The target is carbon monoxide dehydrogenase from Bacilli.

Target sequence: MVKGIHCVELDKPVSDIWNFVSDMNNWAPLVPGYVSHQIIDDRHSVWIIHGDIGIMERTVTLNVEIVEYIETETIIFQMATSNETCKGEGYFEVEALNGTKSKMKGCLQVHIKGMIGTMVNPVLKTLIPKVGKDFTEKIAANIMDRETARATI

Starting minibinder sequence: PSSSSSLAKLAIRLGRRLLRLNEKHGGKFLSDDTKEEIERNKDKMAAAVGDDDDDDDEEEEEELLAELSDDDAEVYNLVTLLFDAFLENN

Modelled complex:
């Protein structure tokens, strides 16, 4: 099991952060390899993720479930491949520091077993924290620049 | 169990790819301990299959992948997507 946690402070009220992260439509396009996602119901979605490794293209379908939702505090999701051979967990936690500043924590956790896992787990210990940090910071940047990011539409 | 040879060959290919990725990033992506662990894992898997071909031909990769169980193929696909995500963020 490999885990990455990253915290950022934002000059935003907690409600602004929560409104962004609690709706996956706001951040789904920021997920690396994102192609599309389909909301099935209030807790379930199906995601298509695409990778291009040199000349070979790979597409993976992920089933994502929101397993915990505490308004303005925490959203926890689990994701799994279609056969559930690979599983991950992620969460966002938000906390008001005062009326104009807040903290956002992002966490990503991945389970890869078997011979492939044995080969890549040493690298994942480095990769998962970096991917999680970069993703959390990208979300923070989009929250801070939300007006600018949306004005071009 | 007989498809474990194809899985080991794909795992070895991943190990080589990870080491090459580290070199593309100036040798700073992986610690020395991590590089040594990858090399040890490659050596163990190569000994098990007896055929450590260093040709990373894309067509051979597809043939090996087609021999995997659905479960193992899914693991391989997800891992390669994680590596793509790293490259896109750098």
């Amino acid at each position: 099991m490999v885990k990455g946690i990253h915290c950022v402070e934002l000059d935003k009220p907690v409600s602004d952060i929560w409104n962004f992260v609690s709706d996956m439509n706001n951040w789904a396009p920021l997920v690396p390899g994102y192609v599309s996602h389909q909301i099935i119901d209030d807790r379930h979605s199906v995601w298509i993720i695409h990778g291009d490794i040199g000349i070979m293209e790979r597409t993976v379908t992920l089933n994502v479930e929101i397993v915990e939702y505490i308004e303005t505090e925490t959203i926890i999701f689990q994701m799994a491949t279609s056969n559930e051979t690979c599983k991950g967990e992620g969460y966002f936690e938000v906390e008001a520091l005062n009326g104009t500043k807040s903290k956002m924590k992002g966490c990503l956790q991945v389970h890869i077993k078997g011979m492939i896992g044995t080969m890549v787990n040493p690298v994942l210990k480095t990769l998962i924290p970096k991917v999680g940090k970069d993703f959390t910071e990208k979300i923070a940047a989009n929250i801070m620049d939300r007006e600018t990011a949306r004005a071009t539409i | 169990p007989s498809s474990s040879s194809s899985l080991a060959k794909l795992a070895i290919r991943l190990g080589r790819r990870l080491l090459r990725l580290n070199e593309k990033h100036g040798g700073k992506f992986l610690s020395d301990d991590t590089k040594e662990e990858i090399e040890r894992n490659k050596d163990k898997m190569a000994a098990a299959v007896g055929d450590d071909d260093d040709d990373d031909d894309e067509e051979e990769e597809e043939e090996l992948l087609a021999e995997l169980s659905d479960d193992d193929a899914e693991v391989y696909n997800l891992v390669t997507l994680l590596f793509d995500a790293f490259l896109e963020n750098n």

All structures and effects on binding described here are computed, and none has been measured.

## Variant 1: A85T

With A85T, the predicted interface is about as good as that of the starting design, which remains the baseline. Binder Ala85, on helix 4, rests against target Pro32. Threonine does the same, and its added methyl and hydroxyl find no new partner.

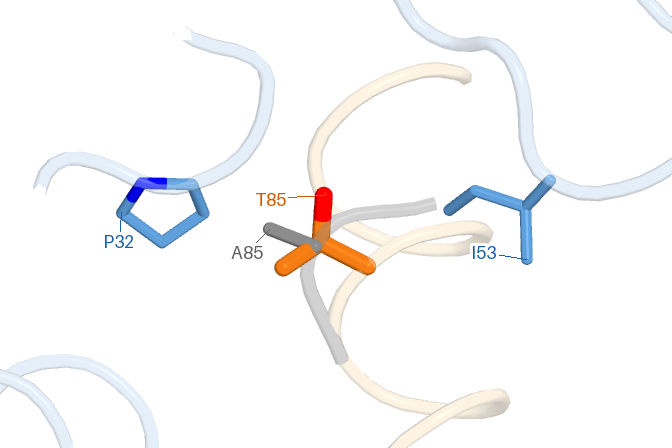
A85T near target Pro32 and Ile53, with the old side chain in gray, the new one in orange and target residues in blue. Dashes in these pictures mark polar contacts in a single prediction; only those that persist from model to model count as bonds in the text.

## Variant 2: E58V

E58V is predicted to be neutral for binding and is not kept. On binder helix 3, glutamate and valine both lie against target Ile55. Valine might seem the more natural partner, but glutamate's methylenes may already supply what this contact needs.

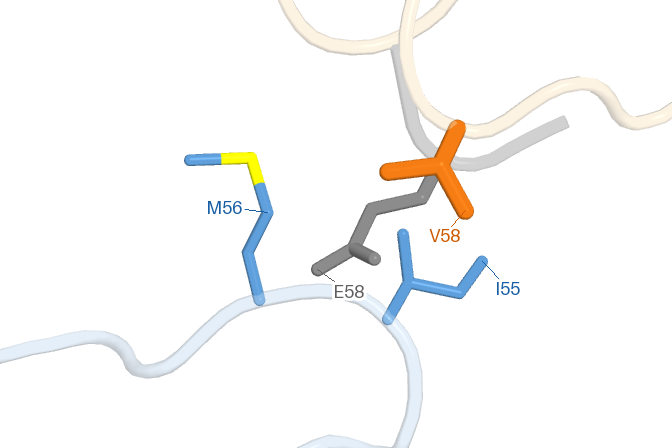
E58V beside target Ile55 and Met56.

## Variant 3: L10A/D71E/E74D

Introducing L10A/D71E/E74D greatly increases the predicted affinity, and this becomes the baseline. On binder helix 4, Asp71 engages only target Asn83. Glu71, one methylene longer, hydrogen bonds to target Thr81 and Thr85 and to the backbone from Ser82 through Thr85. A loop offering hydroxyls and backbone amides is a natural home for a carboxylate.

Shortening binder Glu74 to aspartate moves it from target Thr81 and Ser82 to Val60, perhaps making room for Glu71. Position 10, on helix 1, has no lasting target contact either way. The loop network is the likeliest source of the gain, although the three mutations are not separated.

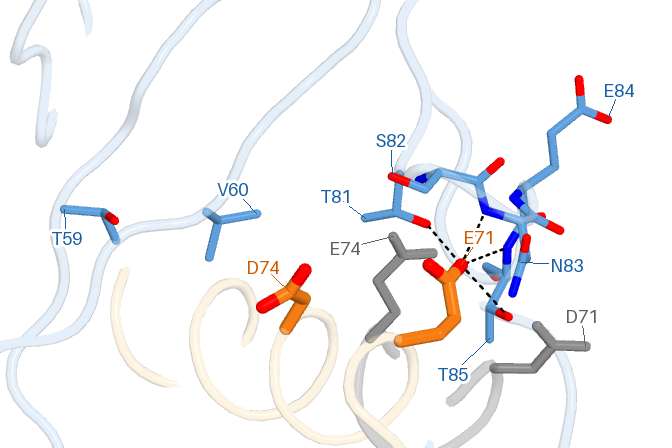
D71E and E74D with target Val60 and the stretch from Thr81 to Thr85.

## Variant 4: N77F

N77F is expected to raise binding and is carried into the baseline. On binder helix 4, Asn77 lies among target Gly51, Ile53, Arg58 and Val60 and hydrogen bonds to the Arg58 backbone. Phenylalanine gives up that bond, keeps the neighbors and adds target Met56. Covering this largely nonpolar patch with a ring apparently outweighs the lost hydrogen bond.

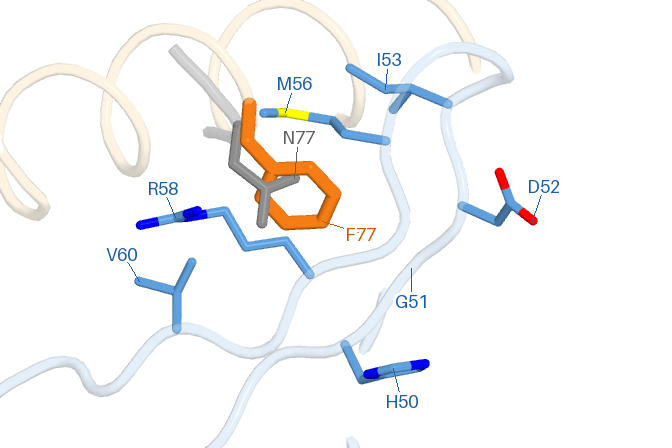
N77F among target Gly51, Ile53, Met56, Arg58 and Val60.

## Variant 5: A73L/A85L/F86W

The binder with A73L/A85L/F86W is predicted to bind about as avidly as the baseline, which stands. All three mutations enlarge helix 4 side chains. Leu73 settles against target Met56 and Arg58, which alanine only grazes, and Leu85 stays on target Pro32. Trp86 adds target Asp134 to phenylalanine's contacts. The extra packing brings no evident return.

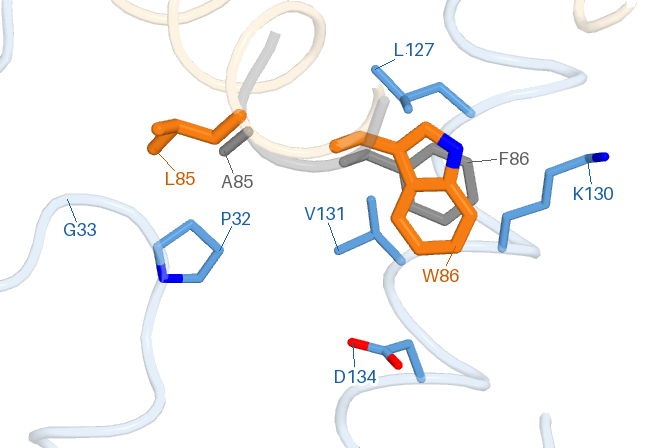
F86W and A85L with target Pro32, Leu127, Lys130, Val131 and Asp134.

## Variant 6: A73L

A73L alone gives a modeled interface likely equal to the baseline's and is set aside. Here the leucine leans on target Arg58 without a firm hold on Met56. Binder Phe77 already touches both residues, which may leave little to gain.

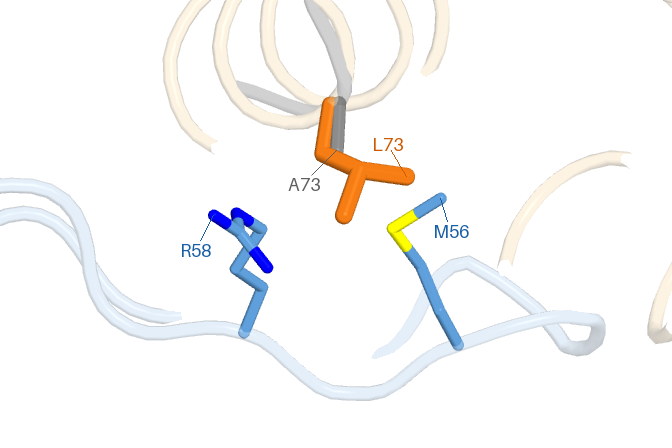
A73L next to target Met56 and Arg58.

## Variant 7: A11F/L30F/L82K

A11F/L30F/L82K is predicted to be strongly detrimental and is discarded. Binder Leu82, on helix 4, sits against target Leu127 and Val131, whereas lysine leaves that hydrophobic pair and merely brushes target Val31 and Pro32.

The new rings gain no partners: Phe11 on helix 1 still meets target Met115 and Ile116, and Phe30 in the following loop still meets target Val123. Placing a charge at 82 plausibly does the damage, but crowding by either ring could contribute.

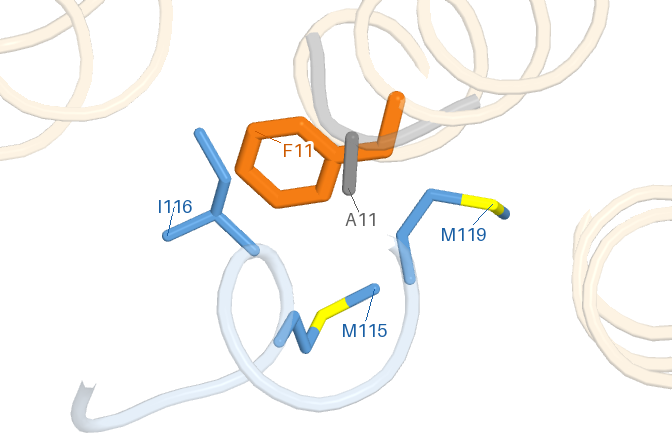
A11F with target Met115, Ile116 and Met119.

## Variant 8: N41S/E71D/A85S

Introducing N41S/E71D/A85S leaves the computed affinity essentially unchanged, and the baseline stays. Binder Asp71 retains glutamate's whole network with the target's Thr81–Thr85 loop, so the shorter carboxylate can serve in this background. Ser41, on helix 2, loses asparagine's hydrogen bond to the target Thr118 backbone but stays on Met119, while Ser85 only skims target Pro32. Both losses appear tolerable.

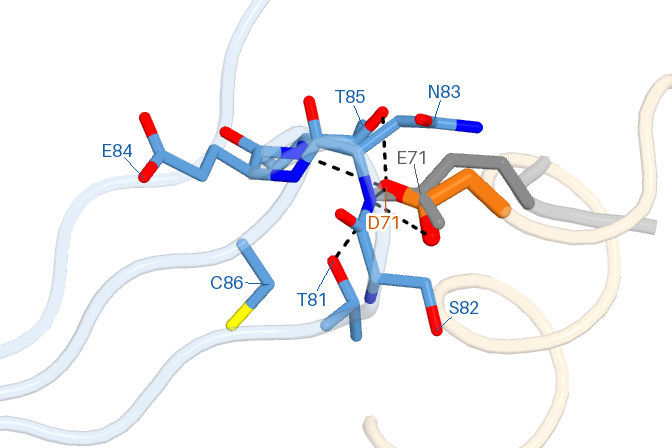
E71D beside target residues Thr81 to Cys86.

## Variant 9: E62K

E62K is expected to leave binding intact and is not adopted. Either side chain reaches from binder helix 3 to target Ile55. Indifference to a charge reversal suggests that this contact uses the aliphatic stem common to both.

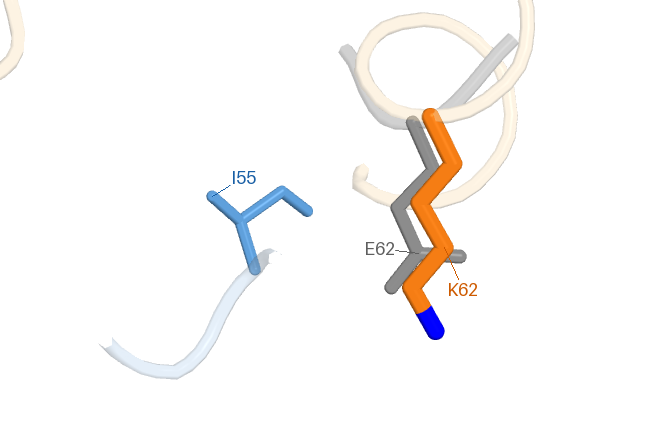
E62K next to target Ile55.

## Variant 10: L14G/E71S/N89A

The binder with L14G/E71S/N89A is predicted to bind far less avidly than the baseline and is dropped. Short, uncharged Ser71 loses all of glutamate's hydrogen bonds to the target loop and just rests on Asn83. Binder Gly14 gives up leucine's contact with target Val120 and may also destabilize helix 1. Ala89, near the binder's end, loses only a glancing contact with target Lys138. Positions 71 and 14 are the main suspects, in unknown proportion.

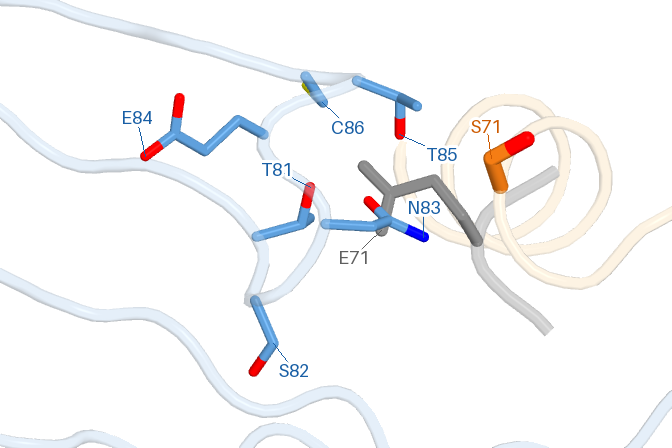
E71S with target residues Thr81 to Cys86.

## Variant 11: L18Q/T34I/E71D

With L18Q/T34I/E71D, the modeled interface is likely worse than the baseline's, so none of these is kept. Binder Gln18, on helix 1, gains a hydrogen bond to the target Met119 backbone but brings a polar amide to leucine's place against target Val120 and Val123. Ile34, on helix 2, keeps target Pro122 and adds Val123.

This time Asp71 hydrogen bonds only to target Asn83 and Thr85. Given variant 8, aspartate seems able to hold the loop, though less dependably than glutamate. The thinner network or the cost of desolvating Gln18 could explain the decline.

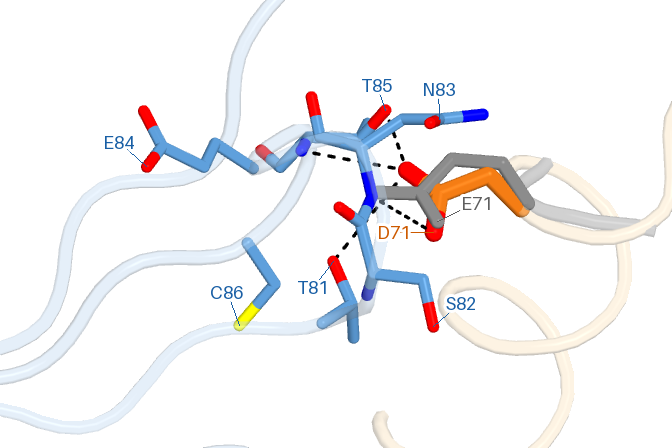
E71D facing target residues Thr81 to Cys86.

## Variant 12: L81F

L81F is computed to be neutral for binding and is not carried forward. Binder Leu81, on helix 4, touches target Ile53, and phenylalanine extends to Pro32, Gly33 and Gly51 as well. Binder Ala85 meanwhile loses Pro32, so the ring may partly be trading one contact for another.

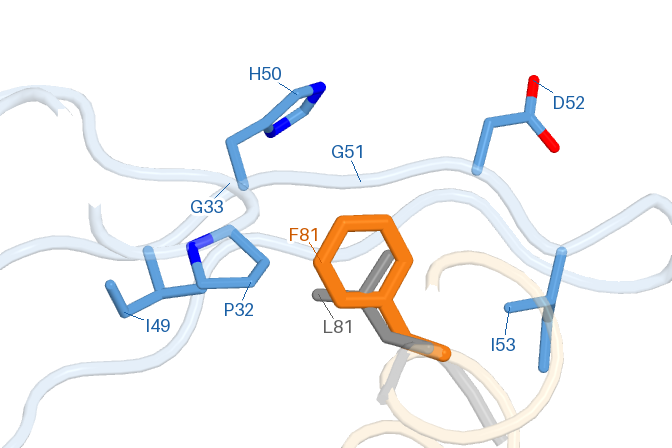
L81F with target Pro32, Gly33, Gly51 and Ile53.

## Variant 13: A11V/E62Y/V75W

Introducing A11V/E62Y/V75W decreases the predicted affinity, and the baseline holds. Binder Val75, a helical turn from Glu71, fits against target Thr85, Cys86 and Ile112. Tryptophan exchanges Thr85 for Ile116, and Glu71 loses its hydrogen bonds to target Thr81 and Ser82, suggesting that the indole disturbs the fit at the loop. The other mutations look milder but cannot be excluded: binder Val11 adds target Met119, and Tyr62 remains on target Ile55.

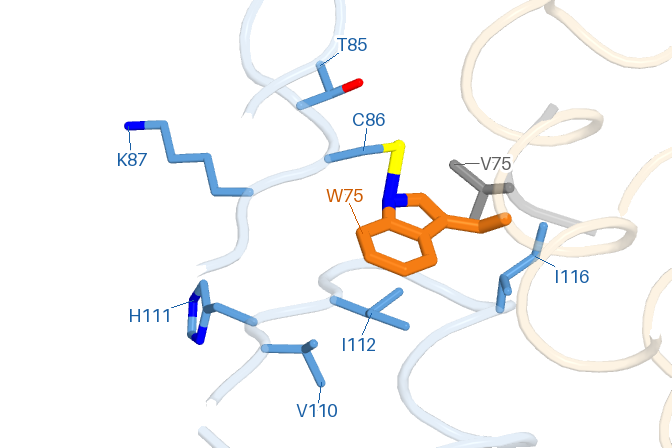
V75W among target Thr85, Cys86, Ile112 and Ile116.

## Variant 14: M45Y/A73L/L81F

M45Y/A73L/L81F is expected to leave binding much as it is and is not retained. On binder helix 2, Met45 touches target Met115, Thr118 and Met119. Tyrosine loses Thr118 but hydrogen bonds to the Met115 backbone. Binder Leu73 and Phe81 repeat the contacts they make singly, and since each is neutral alone, the exchange at 45 is probably an even one too.

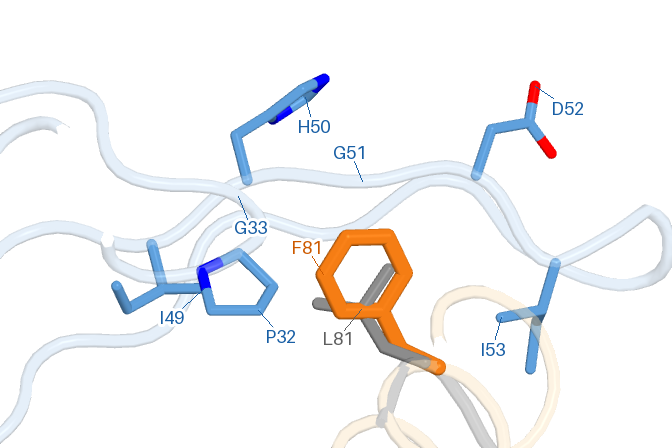
L81F near target Pro32, Gly33 and residues Ile49 to Ile53.

## Variant 15: F86W

The binder with F86W is predicted to bind about as avidly as the baseline, so phenylalanine stays. Both rings lie against target Leu127, Lys130 and Val131, and the Asp134 contact of variant 5 does not recur. The smaller ring seems sufficient for this face of the target helix.

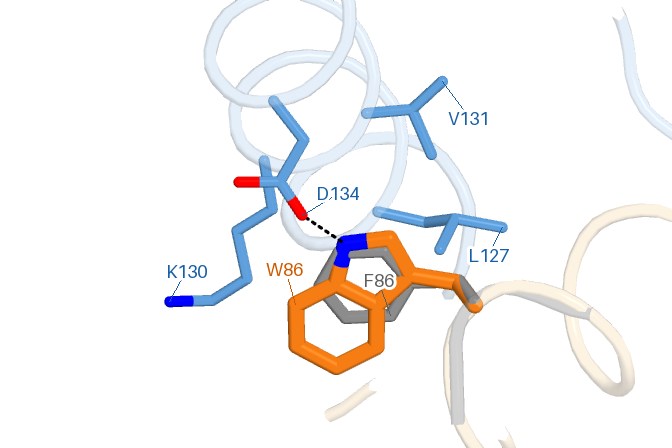
F86W with target Leu127, Lys130, Val131 and Asp134.

## Variant 16: G15R/F29Q/E71T

With G15R/F29Q/E71T, the predicted interface is far worse than the baseline's, and the variant is discarded. Binder Thr71 keeps only a hydrogen bond to target Asn83 and a contact with Thr85. In the binder's loop, Gln29 gives up phenylalanine's packing against target Thr126, Leu127 and Lys130 for a hydrogen bond from its own backbone to Lys130.

On helix 1, Gly15 hardly reaches target Met119, whereas arginine bonds to that residue's backbone and touches target Val123. Binder Leu18 and Leu30, however, lose target Val120 and Val123, respectively. The weakened loop network and the lost hydrophobic packing may both contribute.

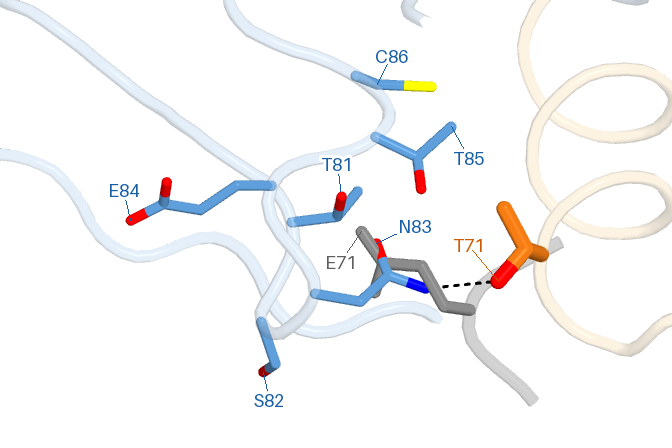
E71T beside target residues Thr81 to Cys86.

## The final design

The best design is variant 4, which carries L10A/D71E/E74D/N77F and is predicted to bind far better than the starting design, with a confidently modeled interface.

Final sequence: PSSSSSLAKAAIRLGRRLLRLNEKHGGKFLSDDTKEEIERNKDKMAAAVGDDDDDDDEEEEEELLAELSDEDADVYFLVTLLFDAFLENN

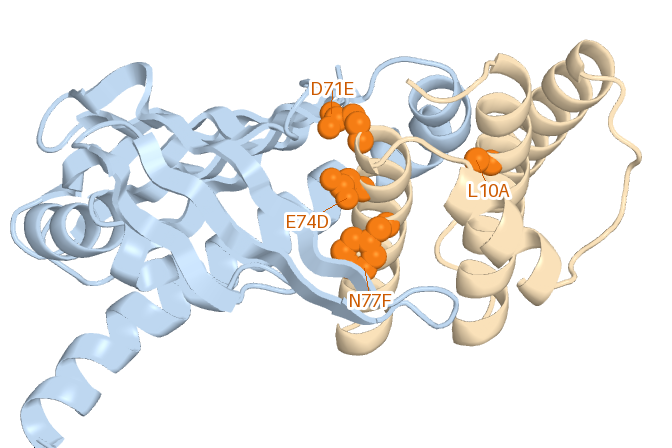
The whole final complex, with the target in pale blue, the binder in pale orange and side chains that differ from the start as orange spheres.

## What this target wants

The predictions favor a carboxylate at binder position 71 to hold the target's Thr81–Thr85 loop, with glutamate doing so more consistently than aspartate. Beside it, Asp74 forms a salt bridge with target Arg58 in the final model, and a compact Val75 fits the loop's edge. They also favor phenylalanine at 77, over target Ile53, Met56 and Val60, the only gain traced to a single mutation.

The target's helical surface from Met115 to Val131 appears to want nonpolar partners, supplied by binder residues including Leu14, Leu18, Phe29, Leu82 and an aromatic at 86. Positions 41, 45, 58, 62, 73, 81 and 85 tolerate the substitutions tried without predicted benefit, even where these add contacts.

The models argue against serine or threonine at 71, tryptophan at 75, glycine at 14, and polar or charged residues at 18, 29 and 82. Each of these cautions is an inference from variants carrying several mutations at once.